Reading a nanobody interface with a bacterial DsbA family protein

The starting design is a nanobody that rests against its target, a bacterial DsbA family protein, mainly through its CDR2 and CDR3 loops. Every structure here is a prediction, and every statement about binding is inferred from those structures, with nothing measured.

Target sequence: MSKLRVPVGPHDHIRGPANAAVTLVEYGDYQCPYCAAAHPVVRMLEGRYSSVLRLVYRHFPLVEVHPFAVIAAETAEYAGENGRFWEMHDAIFANNHRLSPQLLFALAGTLGLSQLGLRDSIEHSRHADKIQSDFMGGVRSGVNGTPTFFINGQRHDGGFNLPEMSAAVDDALQTVAPAH

Starting design: QVQLVESGGGLVQAGGSLRLSCAASGSTSSLSIMGWYRQAPGKQRELVAAIVSGGWTAYADSVKGRFTISRGNAKNTVYLQMNSLSVEDTAVYYCAANRFTPGGGGERRDEFAYWGQGTQVTVSS

Co-folded model of the target and the binder:
């Protein structure tokens, strides 16, 4: 069973309680239709387990098949410079079916971000090191497709539907044992 | 059924260069990623460099700027150009390959599905 080889750290994008009992790490690709299909399930998990689960998202762009995956990741990282990573993350997945450079600039505008700043970020690949570090960590952790989920460091080998993911989170909660 | 054959290892003085080659044969049309691992005596095997079939590359921090992974014209051969070698680069180097699976979840896989036999690189001081 593959284990997460890169611990969650200060450079990760994290949503949810800082001391969450369950850490859900997602390796994903913004142009991947399966990641887009998983996104509402992840959002439901965040709602259902809001006091005990945190989400970590890491980039794993499948550049051979997804020509816009890297600039979408750059766009999310650019939004992150302005405290808007998760808003951009959610917006990109909500618009996965029509992903394009034009869409990414439009989303930046809707979020009140500088479109000239986004152009500069993309043209100079300002977040390439972060994106490549995430990709490399995924490869080291046995990621070979998207989405790939790790729950408290263990690869989730089941489907990404709500019943199976909920059961996996429940199992992880029991394993951590009650702190109180 | 994929077979990986490494070549180009050997003995080199510190500061020198070597170029490793890995030729893939068999059912290679769907290979999504190829890479190089190394294992030094008494250490765990570590990923050194990877290349996606579209040309995107990633490197371990310890080799960034010194090593370059590239792909041959036929896409079934990868190279590792190793420059500015030091004693710490002494290891057995393995070529590895895998397929990306769209829809990812539900199937457990090793980090890489296919492995070469390894080629020794020895850096003398």
């Amino acid at each position: 069973m593959s284990k997460l080889r890169v611990p969650v750290g200060p450079h990760d994008h994290i949503r949810g309680p800082a001391n969450a009992a369950v850490t859900l790490v997602e390796y994903g690709d913004y142009q991947c239709p399966y990641c887009a299909a998983a996104h509402p399930v992840v959002r439901m998990l965040e709602g259902r387990y809001s006091s005990v689960l945190r989400l970590v998202y890491r980039h794993f762009p499948l550049v051979e098949v997804h020509p816009f995956a890297v600039i979408a990741a750059e766009t999310a990282e650019y939004a992150g410079e302005n405290g808007r990573f998760w808003e951009m993350h959610d917006a990109i997945f909500a618009n996965n079916h029509r992903l394009s450079p034009q869409l990414l600039f439009a989303l930046a505008g809707t979020l009140g971000l500088s479109q000239l700043g986004l152009r500069d970020s993309i043209e100079h690949s300002r977040h390439a090191d972060k994106i490549q570090s995430d990709f490399m960590g995924g490869v080291r952790s046995g990621v070979n497709g998207t989405p790939t989920f790790f729950i408290n460091g263990q690869r989730h080998d089941g489907g990404f539907n709500l019943p199976e993911m909920s059961a996996a989170v429940d199992d992880a909660l029991q394993t951590v044992a009650p702190a109180h | 059924q994929v077979q990986l054959v490494e070549s180009g290892g050997g003995l080199v003085q510190a500061g020198g260069s070597l170029r490793l080659s890995c030729a893939a044969s068999g059912s290679t049309s769907s290979l999504s990623i190829m890479g190089w691992y190394r294992q030094a005596p008494g250490k765990q095997r570590e990923l050194v460099a990877a290349i996606v079939s579209g040309g995107w590359t990633a490197y371990a921090d310890s080799v960034k700027g010194r090593f370059t992974i590239s792909r041959g014209n036929a896409k079934n051969t990868v190279y590792l150009q190793m420059n500015s070698l030091s004693v710490e680069d002494t290891a057995v180097y393995y070529c590895a390959a895998n397929r990306f699976t769209p829809g990812g979840g539900g199937e457990r896989r090793d980090e890489f599905a296919y492995w070469g036999q390894g080629t020794q690189v020895t850096v003398s001081s």

Numbering runs sequentially along each chain, without an antibody scheme. The binder's CDR2 covers the target helix bearing F135 and M136. Its long, glycine-rich CDR3 follows the target loops at N144 to P147 and R155 to G158, largely through backbone hydrogen bonds. This design is the first baseline, and each candidate is made from and compared with the current baseline.

Problem: Binder W56 lies against target P61, I131, Q132 and F135, and binder E111 against target R140 and G142. What do W56M and E111W do together?

Solution: The candidate comes out behind in the prediction. It has no reliable placement, so its contacts cannot be read, and neither substitution can be blamed alone.

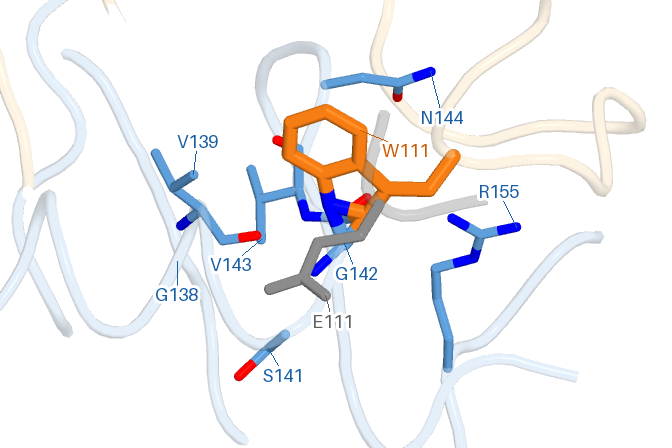
E111W near target V139, G142 and N144, with the old side chain gray, the new one orange and target residues blue. Each close-up shows one of several predicted models, with close polar atoms joined by dashes; the text goes by what most predictions agree on, which may be fewer bonds.

Problem: In CDR3, the backbones of G104 and E107 hydrogen bond to target T146 and R155, respectively. How does G104Q with E107F fare?

Solution: This is a poorer predicted binder, and its position on the target is uncertain. Added bulk may disturb the loop's fit, though either substitution could be responsible.

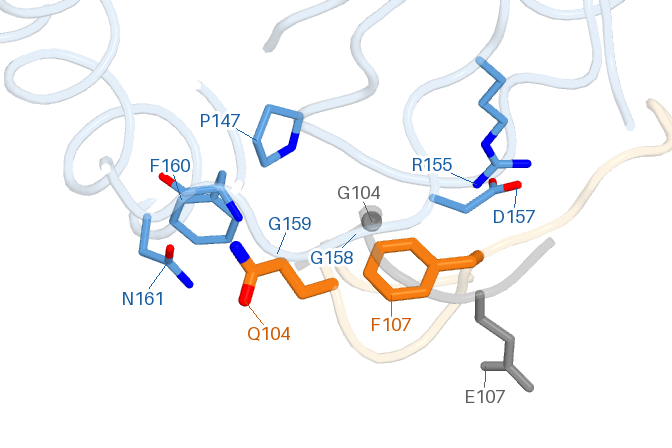
G104Q and E107F, laid onto the earlier pose, near target P147, R155, D157 and F160.

Problem: Binder T57 in CDR2 grazes target Q132, while binder R108 in CDR3 contacts target M1 and forms a salt bridge with D157. What follows from T57F and R108L?

Solution: The candidate falls far behind in the prediction, with no dependable pose. Leucine cannot keep the salt bridge, a plausible cost, but the effect of the larger ring at 57 cannot be separated from it.

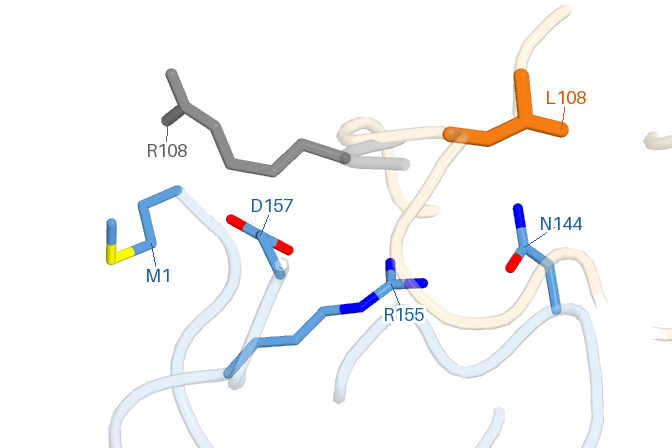
R108L, laid onto the earlier pose, near target M1, N144, R155 and D157.

Problem: Binder E107 reaches target R155 through its backbone. What happens with E107S alone?

Solution: The prediction is about level, and the baseline stays. S107 only brushes target D157, while binder P102 loses its contact with target Y34 and binder G104 its bond to target T146. The glutamate side chain appears dispensable.

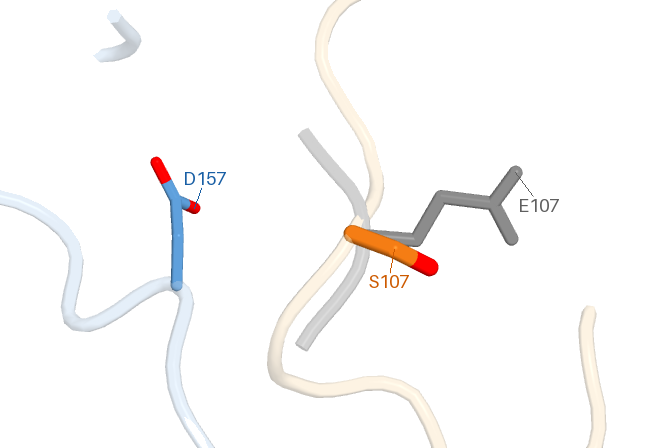
E107S beside target D157.

Problem: Binder W56 spreads its rings over target P61, I131, Q132 and F135. What does W56S do by itself?

Solution: It gives a poorer predicted binder that cannot be placed with confidence. Small, polar serine probably cannot cover this largely nonpolar patch as tryptophan does.

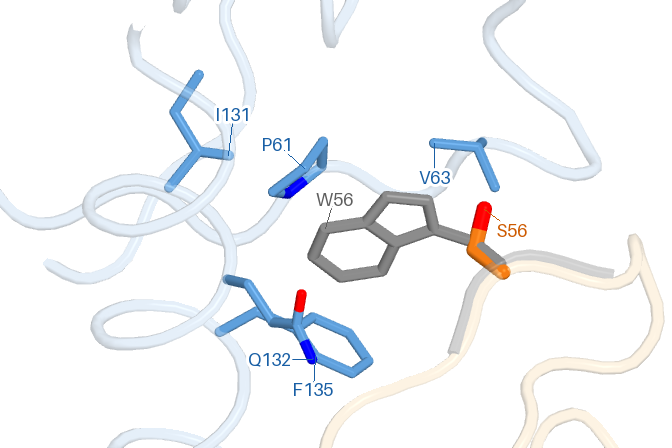
W56S near target P61, I131, Q132 and F135.

Problem: E111D shortens the CDR3 side chain that meets target R140 and G142, keeping its charge. Does the length matter?

Solution: Predicted binding hardly moves, so E111 remains. D111 just reaches target R140, and a backbone bond to target T146 passes from binder G104 to T101. The loop seems able to trade one contact for another.

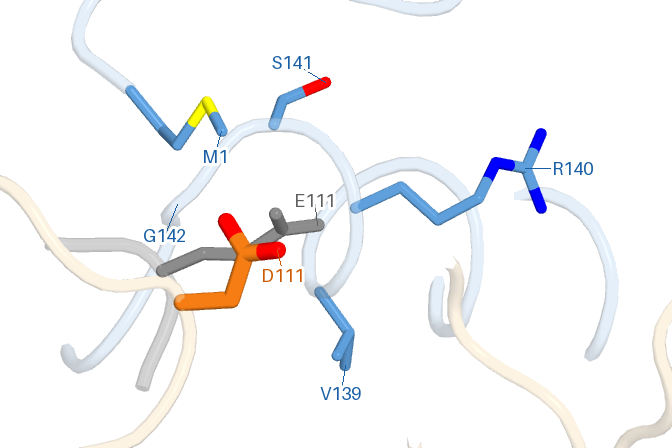
E111D near target V139, R140 and G142.

Problem: In CDR3, P102 leans on target Y34 and G104 shares a backbone hydrogen bond with target T146. What comes of P102D with G104P?

Solution: The pair comes out ahead in the prediction and becomes the baseline. D102 keeps the Y34 contact and adds a hydrogen bond to target H66, while P104 settles against target Y34 and F160. Aspartate offers histidine a polar partner, and proline may stiffen the loop while meeting aromatic rings. Their separate shares are unknown.

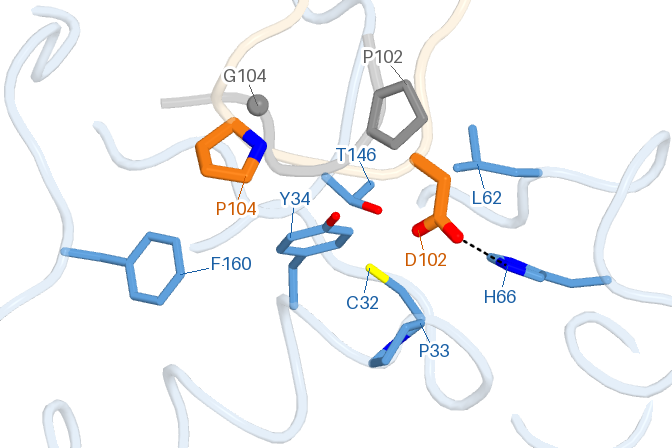
P102D and G104P near target Y34, H66, T146 and F160.

Problem: Binder Y59 in CDR2 makes only glancing contact with target M136. How does Y59T compare?

Solution: The two are about even in the prediction, and Y59 is retained. T59 has no lasting target contact, although binder R108 gains contact with target D157 and binder R109 a backbone bond to target R155. Position 59 looks peripheral.

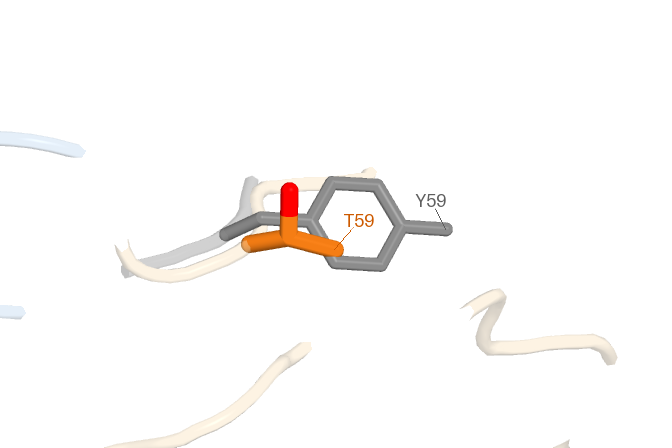
Y59T, with the old binder laid onto the new pose and no target residue near enough to draw.

Problem: Binder P104 sits against target Y34 and F160. What is the effect of another small nonpolar residue, in P104V?

Solution: The prediction puts valine behind. It contacts target G145 instead of the aromatic pair, and new links from binder R109 to target R155 and D157 do not make up the difference. Proline's ring shape or backbone restraint probably matters more than nonpolar character alone.

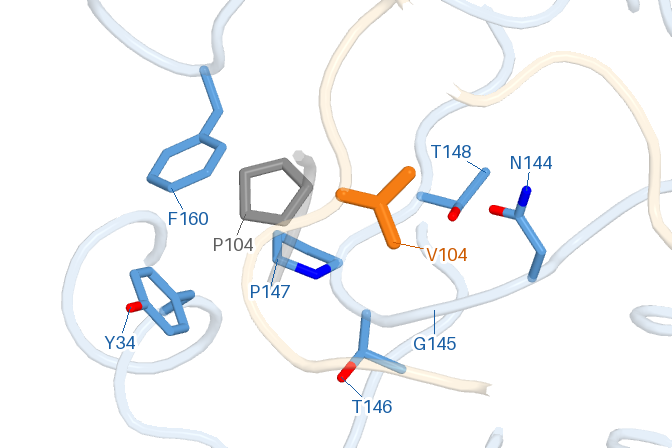
P104V near target Y34, G145 and F160.

Problem: Binder T101 shares a backbone bond with target N144. Binder R108 now also touches N144 and lies near the like charge of target R155. What do T101I and R108Y bring?

Solution: Predicted binding is much the same, and neither is kept. I101 skims target L62 and N144 to T146, and Y108 finds no steady partner. Binder R109 gains contact with target N144, while binder F100 loses target F135. Relief of charge repulsion may offset the lost contacts.

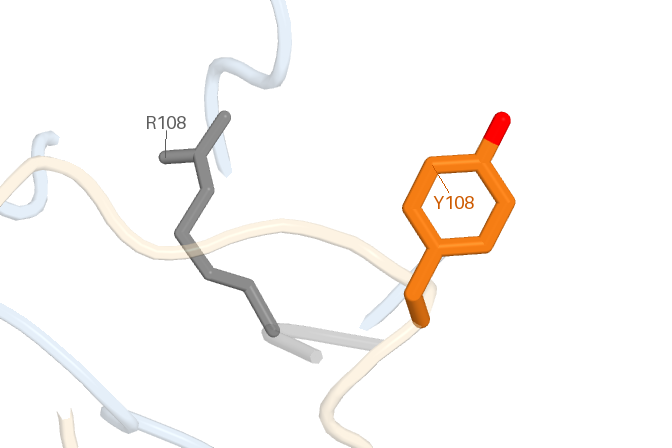
R108Y, with the old binder laid onto the new pose and no target residue within drawing range.

Problem: Binder F100 in CDR3 nestles among target F60, L62, F135 and N144. How does F100N fare?

Solution: The result is a poorer predicted binder. N100 makes only faint contact with target L62, E64, V65 and N144, suggesting that the ring's nonpolar packing is lost with nothing to replace it.

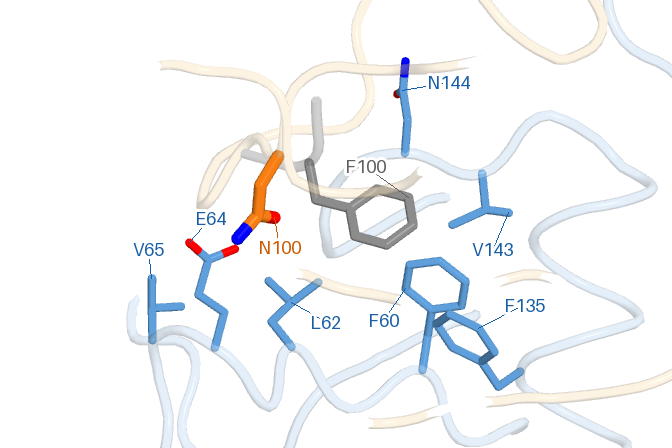
F100N near target F60, L62, F135 and N144.

Problem: F100D changes that same ring, and E111T changes a binder residue now lightly touching target R5, V139, R140 and G142. Where does this candidate land?

Solution: It roughly ties in the prediction, leaving the baseline unchanged. D100 makes only light contacts and binder T101 loses its bond to target N144. However, T111 rests on target V139 and hydrogen bonds to the backbones of V139 and V143, and binder S32 meets target E64. These gains may compensate for the ring, though E111T is not tested alone.

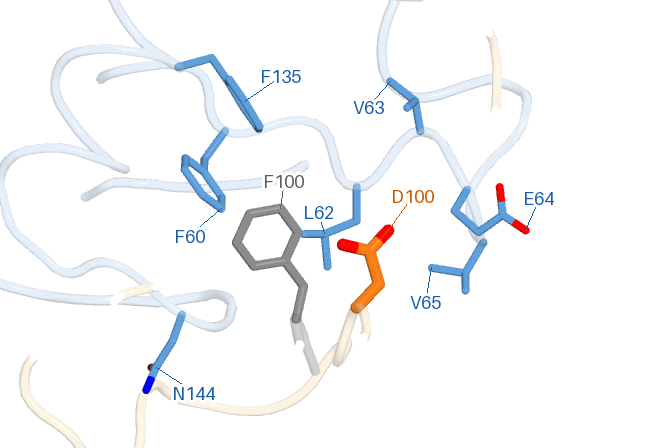
F100D near target F60, L62, E64 and F135.

Problem: Binder T101 and G103 pair backbone to backbone with target N144 and T146, respectively. What happens with T101V and G103L?

Solution: No clear predicted difference emerges, and the baseline holds. Both bonds survive, V101 also bonds to T146, and L103 lies against target G145 and T146. Binder G106 gains a bond to target G158, while binder P104 loses target F160. These positions probably tolerate change because their backbones do the bonding.

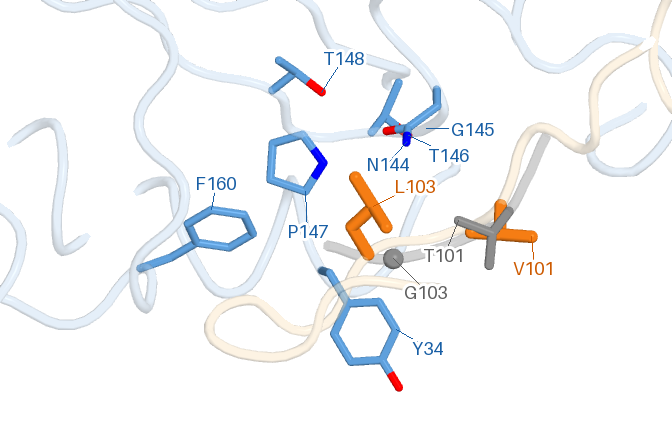
T101V and G103L near target N144, G145 and T146.

Problem: Binder W56 currently rests on target Q132 and F135. What does a long, charged side chain do here, in W56R?

Solution: Arginine comes out behind in the prediction. It keeps Q132 but loses F135. Together with the serine result, this suggests that the helix favors a broad aromatic face.

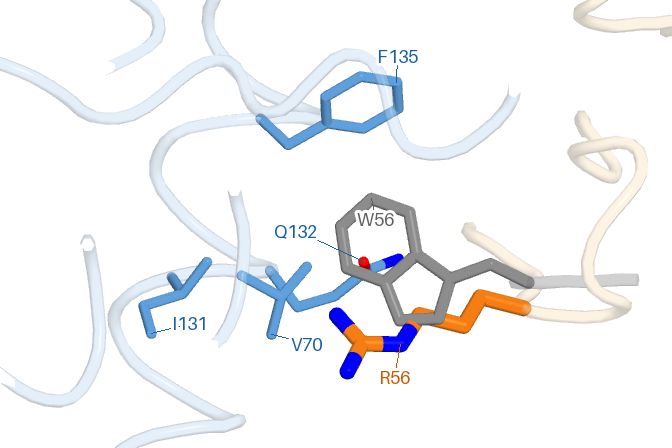
W56R near target I131, Q132 and F135.

Problem: Binder R109 in CDR3 lightly touches target S2, N144 and R155. How does R109F compare?

Solution: It makes a poorer predicted binder. F109 gains packing against target F60 and N144 and a backbone bond to N144, while binder P104 loses target F160. The loop may be shifted unfavorably, but the contacts do not clearly explain the result.

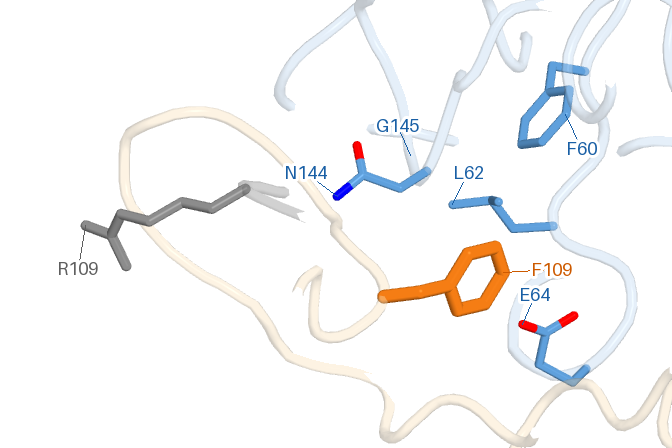
R109F near target F60, L62 and N144, with the old binder laid onto the new pose.

Problem: Binder V52 in CDR2 contacts target F135. What follows when V52T swaps a methyl group for a hydroxyl?

Solution: This candidate is a better predicted binder and becomes the baseline. T52 touches both F135 and M136 of the target, and binder F100 gains target V139, although binder T101 loses its bond to target N144. Threonine keeps valine's branched shape and may seat the binder better on the helix. No hydrogen bond from its hydroxyl to the target appears.

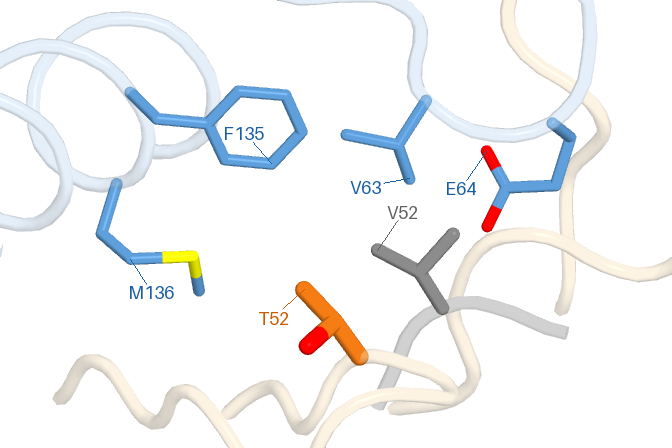
V52T near target E64, F135 and M136.

Problem: Binder N98 in CDR3 hydrogen bonds to target N144. What does N98D, similar in size but negatively charged, do?

Solution: It comes out ahead in the prediction and is carried forward. D98 itself only grazes N144, but binder T101 regains its backbone bond there. Binder R108 now lies against target R155, with which binder D110 forms a salt bridge, while framework L47 loses contact with target R140. The benefit is probably indirect, through a rearranged CDR3.

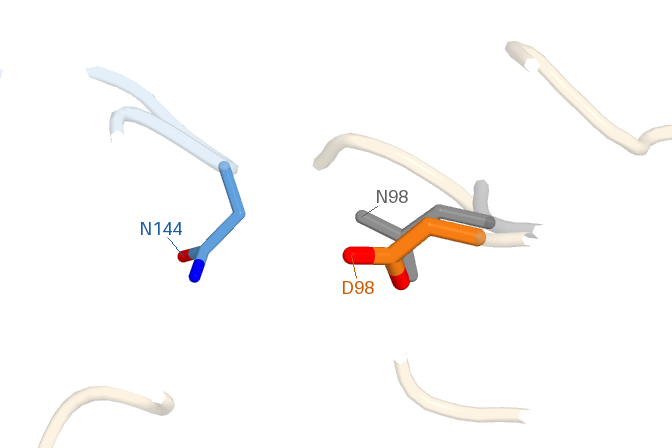
N98D beside target N144.

The best design overall carries V52T, N98D, P102D and G104P. It is a far better predicted binder than the start, and its interface is modelled with confidence.

Final design: QVQLVESGGGLVQAGGSLRLSCAASGSTSSLSIMGWYRQAPGKQRELVAAITSGGWTAYADSVKGRFTISRGNAKNTVYLQMNSLSVEDTAVYYCAADRFTDGPGGERRDEFAYWGQGTQVTVSS

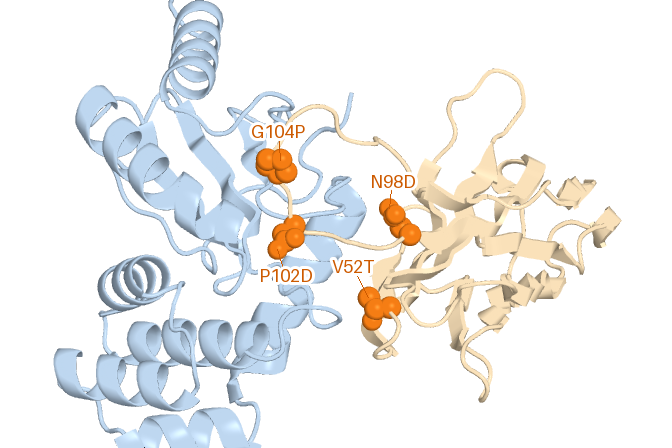
The final complex, with the target pale blue, the binder pale orange and side chains that differ from the start shown as orange spheres.

Along the target helix from I131 to R140, the predictions favor broad, mostly nonpolar coverage. Binder position 56 does best with tryptophan among the residues tried, and position 52 prefers threonine to valine. Binder F100 supplies a ring against target F60, F135 and V139, and its loss is tolerated only in the candidate that also carries E111T. Binder I33 and F112 also meet target V139, and framework D61 pairs with target R140, though these positions are untested.

Along the target loops, the predictions favor a CDR3 whose backbone can hydrogen bond to N144, T146, D157 and G158. They favor aspartate at binder 102, facing target H66, together with proline at 104 against target Y34. Aspartate at 98 is also preferred, and comes with a salt bridge from binder D110 to target R155. Binder positions 59, 101, 103, 107 and 111 accept some changes with little predicted effect.

The substitutions to avoid, by these predictions, are serine or arginine at 56, asparagine at 100, valine at 104 and phenylalanine at 109. The pairs W56M with E111W, G104Q with E107F, and especially T57F with R108L are also disfavored. New contacts at a substituted residue are no guarantee of better predicted binding, so each change is best judged by how the whole loop sits afterward.